Fitting a nanobody to a sigma24 family protein

The surface this nanobody covers is mostly helical, with hydrophobic side chains bordered by charged ones and an acidic loop to one side. It belongs to a DNA-directed RNA polymerase specialized sigma24 family protein from Leucobacter aridicollis.

The target sequence: MVLVPRAADGDEDALRALIVQHAPTMRALARRLMATDCEVDRVVRQAFMIVLTSLDGGEDDARGLKMKLLQHTCRESLARNSYLDVLKRREDGYRYNECS

The starting nanobody: DVQLVESGGGLVQAGGSLRLSCAASGFTVSKSNVYWGRQAPGKGREWVSGIVLPPSGRAYASSVKGRFTISRDNAKNTLYLQMNNLKPEDTALYYCVKREVYDIGEELFLRLINYWGQGTQVTVSS

Structure prediction before any mutation:
Amino acid sequence: MVLVPRAADGDEDALRALIVQHAPTMRALARRLMATDCEVDRVVRQAFMIVLTSLDGGEDDARGLKMKLLQHTCRESLARNSYLDVLKRREDGYRYNECS
Amino acid sequence: DVQLVESGGGLVQAGGSLRLSCAASGFTVSKSNVYWGRQAPGKGREWVSGIVLPPSGRAYASSVKGRFTISRDNAKNTLYLQMNNLKPEDTALYYCVKREVYDIGEELFLRLINYWGQGTQVTVSS
């Protein structure tokens, strides 16, 4: 049975397999945009959360899922950098949120 | 208590229309992922349509695109499915689902949980 329908029904093994399958490419993309591995992990996690929440078991092909994951990785990276830039401007001498 | 109650199903001739409702309680539809699914006799469950939280909008399975329209009424906490140009192959039990995805630990250990409504039967005669 293909992974996407199983994951959409809450199958933990299928869900984990999808994450393992796609995370390396998403991390590689996020590393081009984010300053630290911690921020890379943050945006990759967020991209998975968004896409898996809308997972529709009937995905037309595996390429469509991969493209969604990469699109959201980019969008979340850009949004995170914009947020961090705002915090930096407000912080003048004030520490802002860190990963740990 | 998450509850999803579907209504509006029935028997309709091919080419006809129906509007399904999913009344939700125990959570806010506009802040959650809730979608329509269906299950035809002897077949597996099929995702039909959903309203995806930002940055995207309405999404549809290719088999219903152009014929079905999803909407919601935030004041009534209700999700709707307008079904037009119905075909016999649309015959199914239609249900709404609340999906949650959450992180339960390190290394992207995510869980996906579905909360199901009981469904409303739609039967399309030829």

All structures and binding effects here are computed, and none has been tested experimentally. Each candidate changes the best design so far, called the reference. Numbering runs sequentially along each chain, without an antibody scheme.

Tyr102Trp/Leu108Ile changes the binder's CDR3 loop, and predicted affinity falls sharply. Leu108 rests against target Ile19, Arg45 and Phe48, while Tyr102 only grazes target Met49. The candidate cannot be placed reliably on the target, so contacts cannot tell us which change hurts.

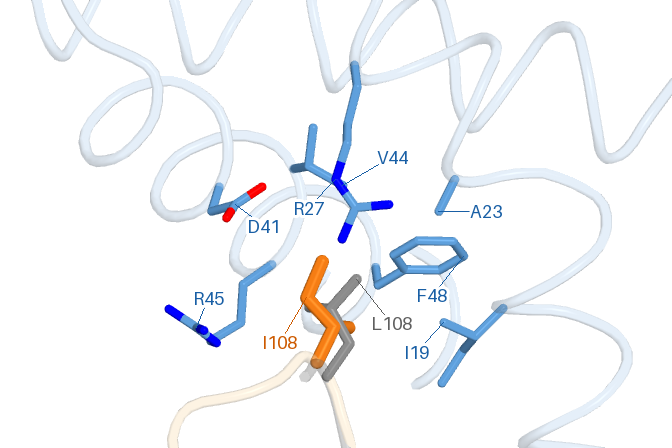
Leu108Ile near target Ile19, Arg45 and Phe48, with the old side chain gray, the new one orange and target residues blue. In every panel, a dashed line is a polar contact in that particular model; a bond that most other predictions lack is treated as absent in the text.

With Arg58Thr/Glu106Ile/Glu107Asp/Arg111Lys, the complex is predicted to be about as tight as before, and the reference stays. Binder positions 58 in CDR2 and 106 and 107 in CDR3 make no lasting contact in either version. Lys111 keeps arginine's salt bridge to target Glu12, suggesting that either positive side chain serves.

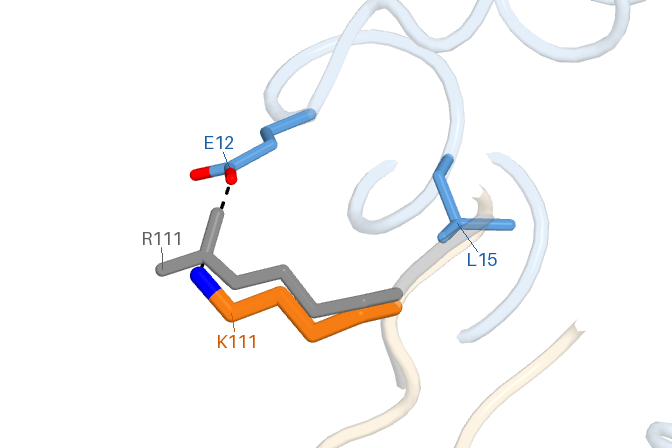
Arg111Lys beside target Glu12 and Leu15.

Relative to the reference, Tyr102Leu/Leu108Tyr/Leu110Tyr/Leu112Ile is expected to bind better, and it becomes the new reference. Tyr108 keeps leucine's partners, reaches target Arg27 and Val44, and hydrogen bonds to Asp41. Tyr110 adds target Phe48 and Leu52 to its contacts with Ile19 and Met49, and bonds to the Arg45 backbone. Ile112 shifts from target Ala8 and Gly10 to Leu15, while Leu102 has no stable partner. The tyrosines plausibly help by combining broad rings with polar tips, though neither is tested alone.

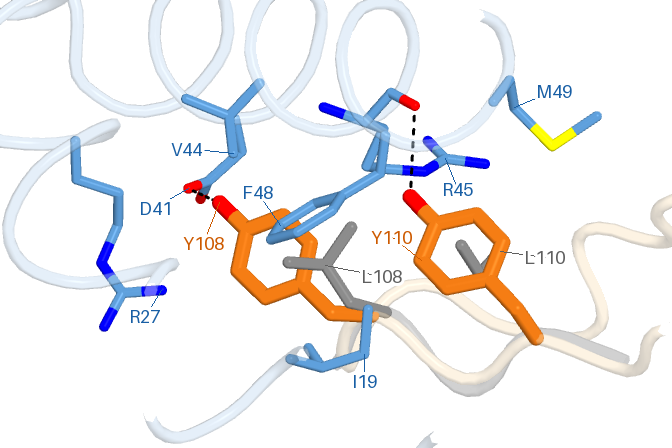
Leu108Tyr and Leu110Tyr among target Ile19, Asp41, Arg45, Phe48 and Met49.

Val52Arg/Arg99His improves predicted binding, and both changes carry forward. In CDR2, Val52 touches target Ser54, whereas the longer, positive Arg52 forms salt bridges with Asp56 and Asp61. In CDR3, His99 trades a hydrogen bond to the target backbone at Ala8 for one at Leu52, keeping the bond at Leu55. Binder Asn33, Tyr35 and His99 all now meet target Asp56, so the pair may work by enclosing the acidic loop.

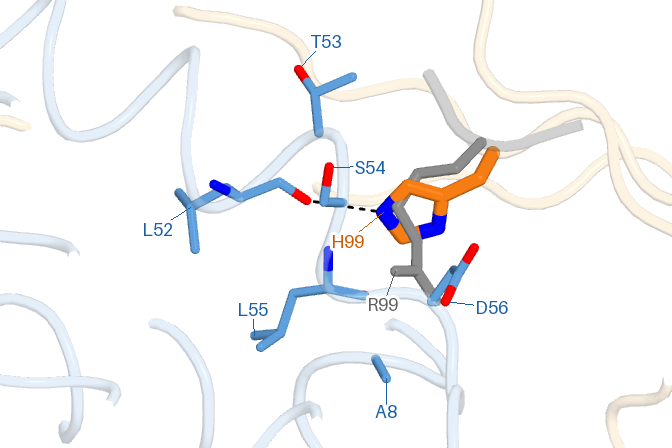
Arg99His with target Ala8, Leu52, Leu55 and Asp56.

His99Val/Tyr108Val is flagged for a large predicted affinity loss. In the reference, His99 bonds to the target backbone, and Tyr108 now bonds to target Arg27 as well as Asp41. No dependable arrangement emerges for the candidate, perhaps because valine is short and its side chain cannot hydrogen bond.

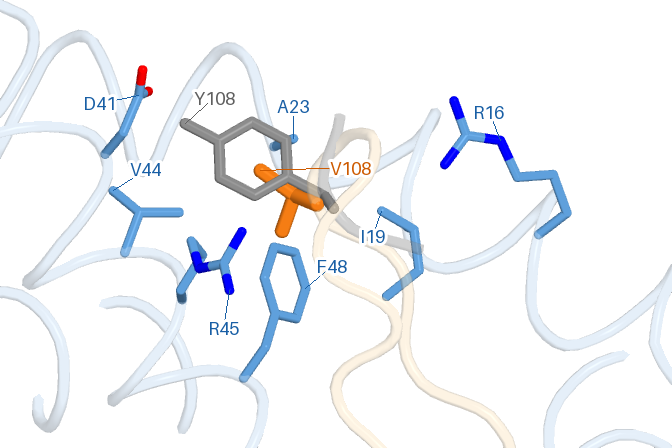
Tyr108Val overlaid on the reference pose, near target Asp41, Val44 and Arg45.

The Tyr35His/Arg52Asn candidate's computed affinity drops steeply. Tyr35 in CDR1 lies against target Asp56 and bonds to its backbone, while Arg52 pairs with its charge. The new contacts are uncertain, but a smaller ring and a neutral amide may leave that aspartate poorly held.

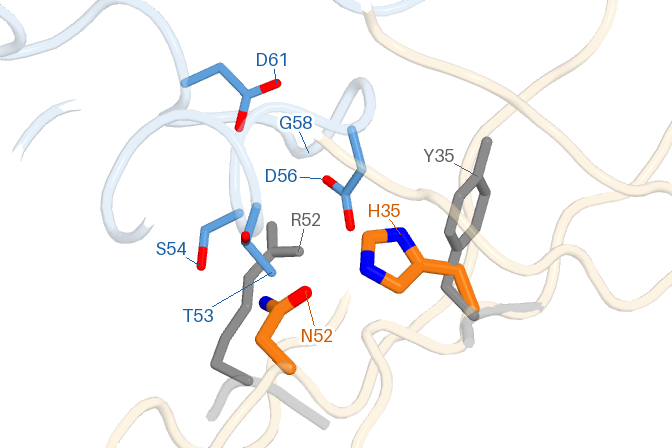
Tyr35His and Arg52Asn on the reference pose, with target Asp56 and Asp61.

The complex bearing Arg52Leu/His99Arg is modeled as much looser. Leu52 touches target Ser54, as valine did, and the salt bridges disappear. Arg99 returns to target Ala8, while binder Asn33 and Tyr35 release target Asp56. This near reversal supports the value of Arg52 and His99 together without separating them.

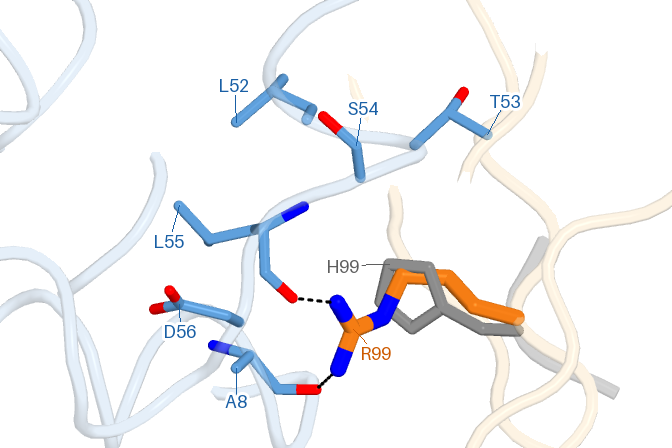
His99Arg among target Ala8, Thr53, Leu55 and Asp56.

Compared with the reference, Asp103Arg/Tyr108Gly is predicted to bind far worse. Asp103 in CDR3 forms a salt bridge with target Arg45, so arginine could bring repulsion, and glycine removes the Tyr108 ring entirely. Both explanations are inferences, since the candidate has no trustworthy placement.

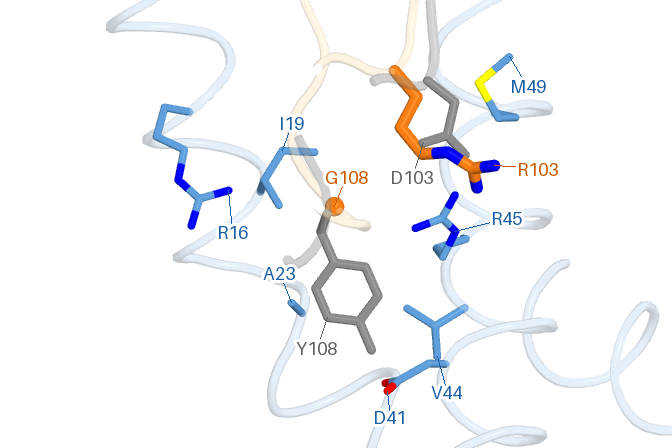
Asp103Arg and Tyr108Gly on the reference pose, near target Asp41, Arg45 and Met49.

Tyr35Leu/Tyr108Arg severely impairs predicted binding. It replaces the tyrosines that bond to target Asp56 and Asp41, and the resulting geometry is unresolved. Arg108 could in principle pair with target Asp41, but the neighboring Arg27 and Arg45 may make a positive charge unwelcome.

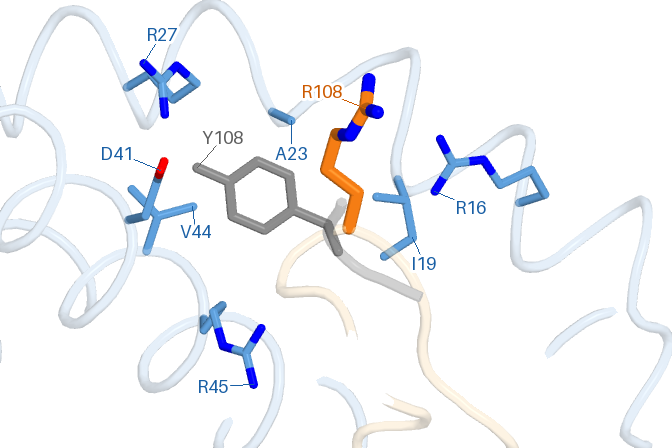
Tyr108Arg on the reference pose, among target Arg27, Asp41 and Arg45.

For Arg52Thr/Tyr108Leu/Tyr110Leu/Arg111Lys, the prediction flags a large affinity loss. Thr52 loses the salt bridges to target Asp56 and Asp61. Both leucines touch target Ile19 and Phe48 but lack the tyrosines' side-chain hydrogen bonds. Lys111 still pairs with target Glu12 and was tolerated earlier, making it the least likely cause.

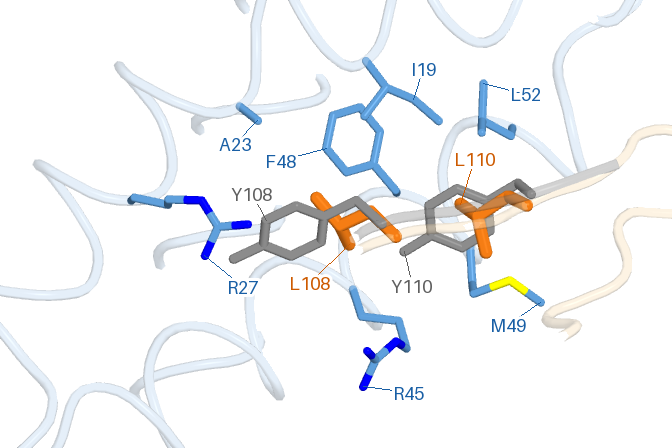
Tyr108Leu and Tyr110Leu with target Ile19, Arg45, Phe48 and Met49.

The Asn33Tyr/Tyr110Glu candidate's expected affinity decreases greatly. Asn33 in CDR1 bonds to target Asp56 and the Thr53 backbone, where a ring may be too bulky. Glu110 would put a charge among hydrophobic target Ile19, Phe48, Met49 and Leu52, which is usually costly. There is no reliable complex to check either idea against.

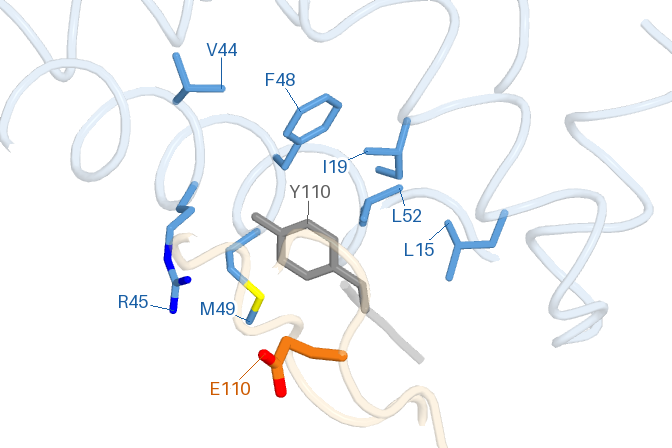
Tyr110Glu on the reference pose, beside target Ile19, Phe48, Met49 and Leu52.

With Arg52Thr/Leu53Arg, the computed complex is far looser. The Arg52 salt bridges vanish, and binder Asn33 and Tyr35 lose their hold on target Asp56. Leu53 only brushes target Thr53, and its replacement finds no regular partner. An arginine one position along apparently cannot stand in for Arg52.

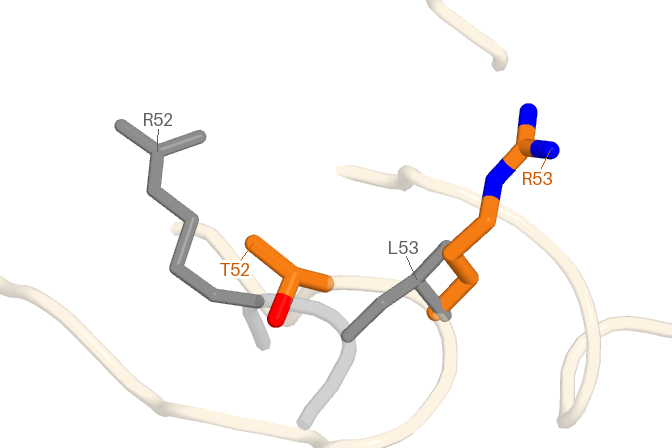
Arg52Thr and Leu53Arg, with the reference binder laid onto the candidate's pose.

Against the reference, Tyr35Ser/Leu53Ile/Val101Ile/Asn114Asp is expected to bind much worse. In CDR3, Val101 fits against target Met49, Leu52 and Thr53, and Asn114 bonds to the target's Ala8 backbone. The candidate's placement is uncertain. Losing the Tyr35 ring, crowding position 101 or adding negative charge near target Asp9 could each contribute.

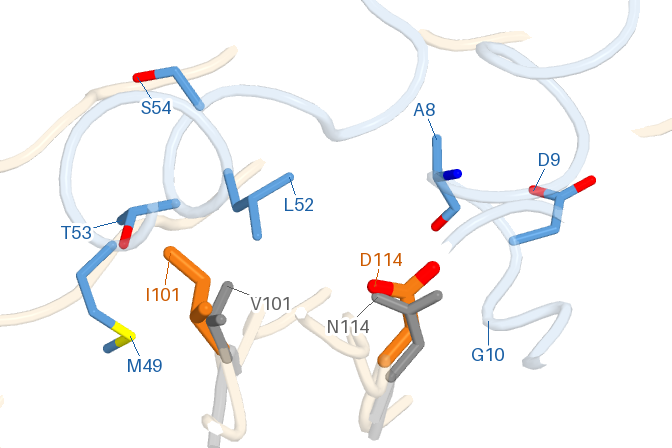
Val101Ile and Asn114Asp on the reference pose, with target Ala8, Asp9, Met49 and Thr53.

Val34Met/Phe109Leu improves modeled binding and becomes the reference. Position 34 in CDR1 has no persistent target contact before or after, and in CDR3, Leu109 gives up phenylalanine's faint touch on target Arg16. Elsewhere, Tyr108 regains a contact with target Phe48, while Asn33 loses its bond to target Asp56. These contacts do not clearly explain the gain.

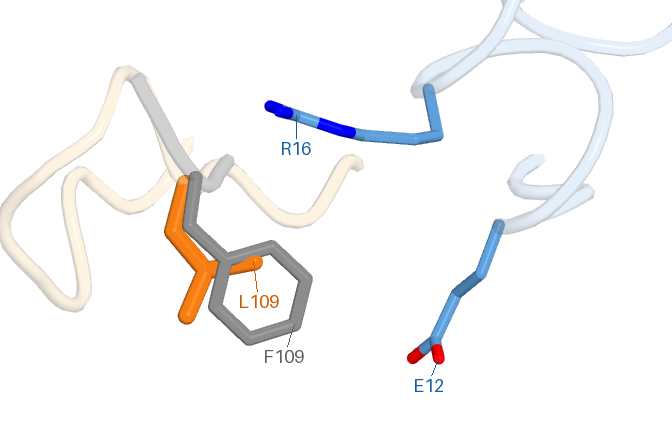
Phe109Leu near target Glu12 and Arg16.

Arg52Asn/His99Arg/Asp103Trp/Ile112Asn is flagged for a steep fall in predicted affinity. It removes the charges that pair with target Asp56, Asp61 and Arg45, replaces the histidine beside the acidic loop, and puts a polar group where Ile112 now meets target Ala8, Gly10 and Leu15. No convincing arrangement emerges, and any of these changes might be responsible.

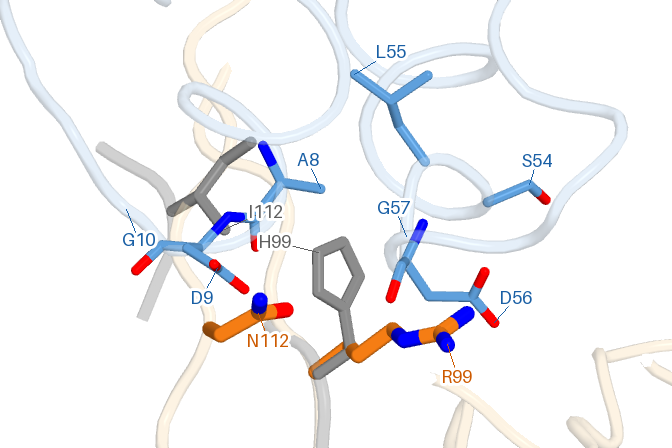
His99Arg and Ile112Asn on the reference pose, near target Ala8, Gly10, Leu55 and Asp56.

The His99Arg/Tyr108Leu candidate's predicted affinity is much lower. Arg99 again bonds to the target backbone at Ala8 instead of Leu52, and binder Tyr35 and Trp47 lose interactions with target Asp56. Leu108 keeps much of the hydrophobic packing but loses the bonds to target Arg27 and Asp41. Retaining Arg52 does not appear to compensate.

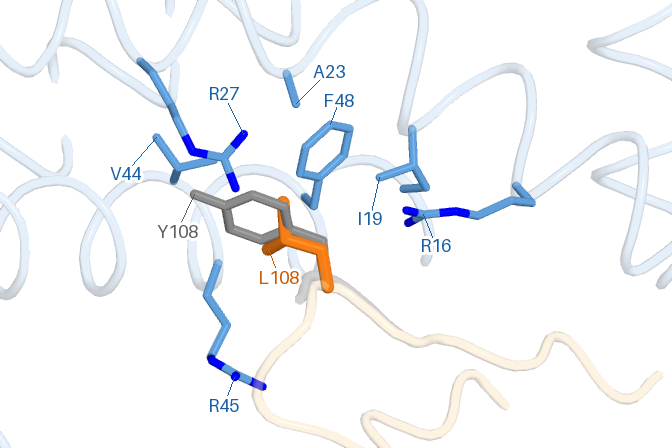
Tyr108Leu among target Ile19, Arg27, Val44 and Phe48.

The best design overall carries Val34Met/Val52Arg/Arg99His/Tyr102Leu/Leu108Tyr/Phe109Leu/Leu110Tyr/Leu112Ile. Its interface is modeled with confidence, and it is predicted to bind far better than the starting nanobody.

Its sequence: DVQLVESGGGLVQAGGSLRLSCAASGFTVSKSNMYWGRQAPGKGREWVSGIRLPPSGRAYASSVKGRFTISRDNAKNTLYLQMNNLKPEDTALYYCVKHEVLDIGEEYLYRIINYWGQGTQVTVSS

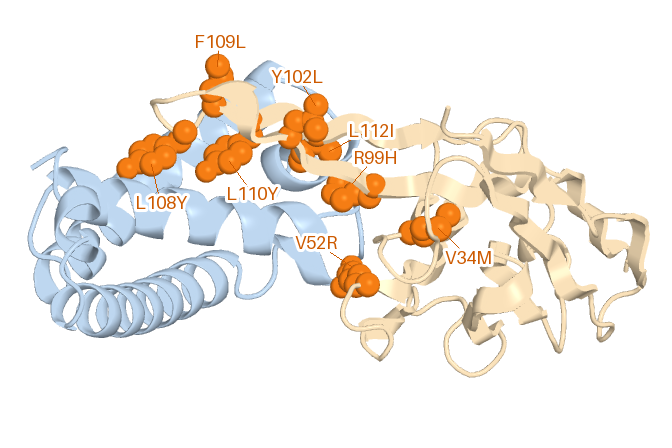
The whole final complex, with the target pale blue, the binder pale orange and side chains that differ from the start as orange spheres.

Against the target's helices, the predictions favor tyrosines at binder positions 108 and 110, covering the patch around target Ile19 and Phe48 while hydrogen bonding at its edges. At the acidic loop they favor Arg52, reaching target Asp56 and Asp61, together with His99 and the ring of Tyr35. The favored design also has hydrophobic side chains at 101 and 112, a negative charge at 103 facing target Arg45, and a positive one at 111 facing target Glu12.

The predictions disfavor candidates that shrink those tyrosines, put charge at 108 or 110, remove it from 52, or replace His99 or Asp103. Because every change comes with others, these preferences are firmer for combinations than for any single residue.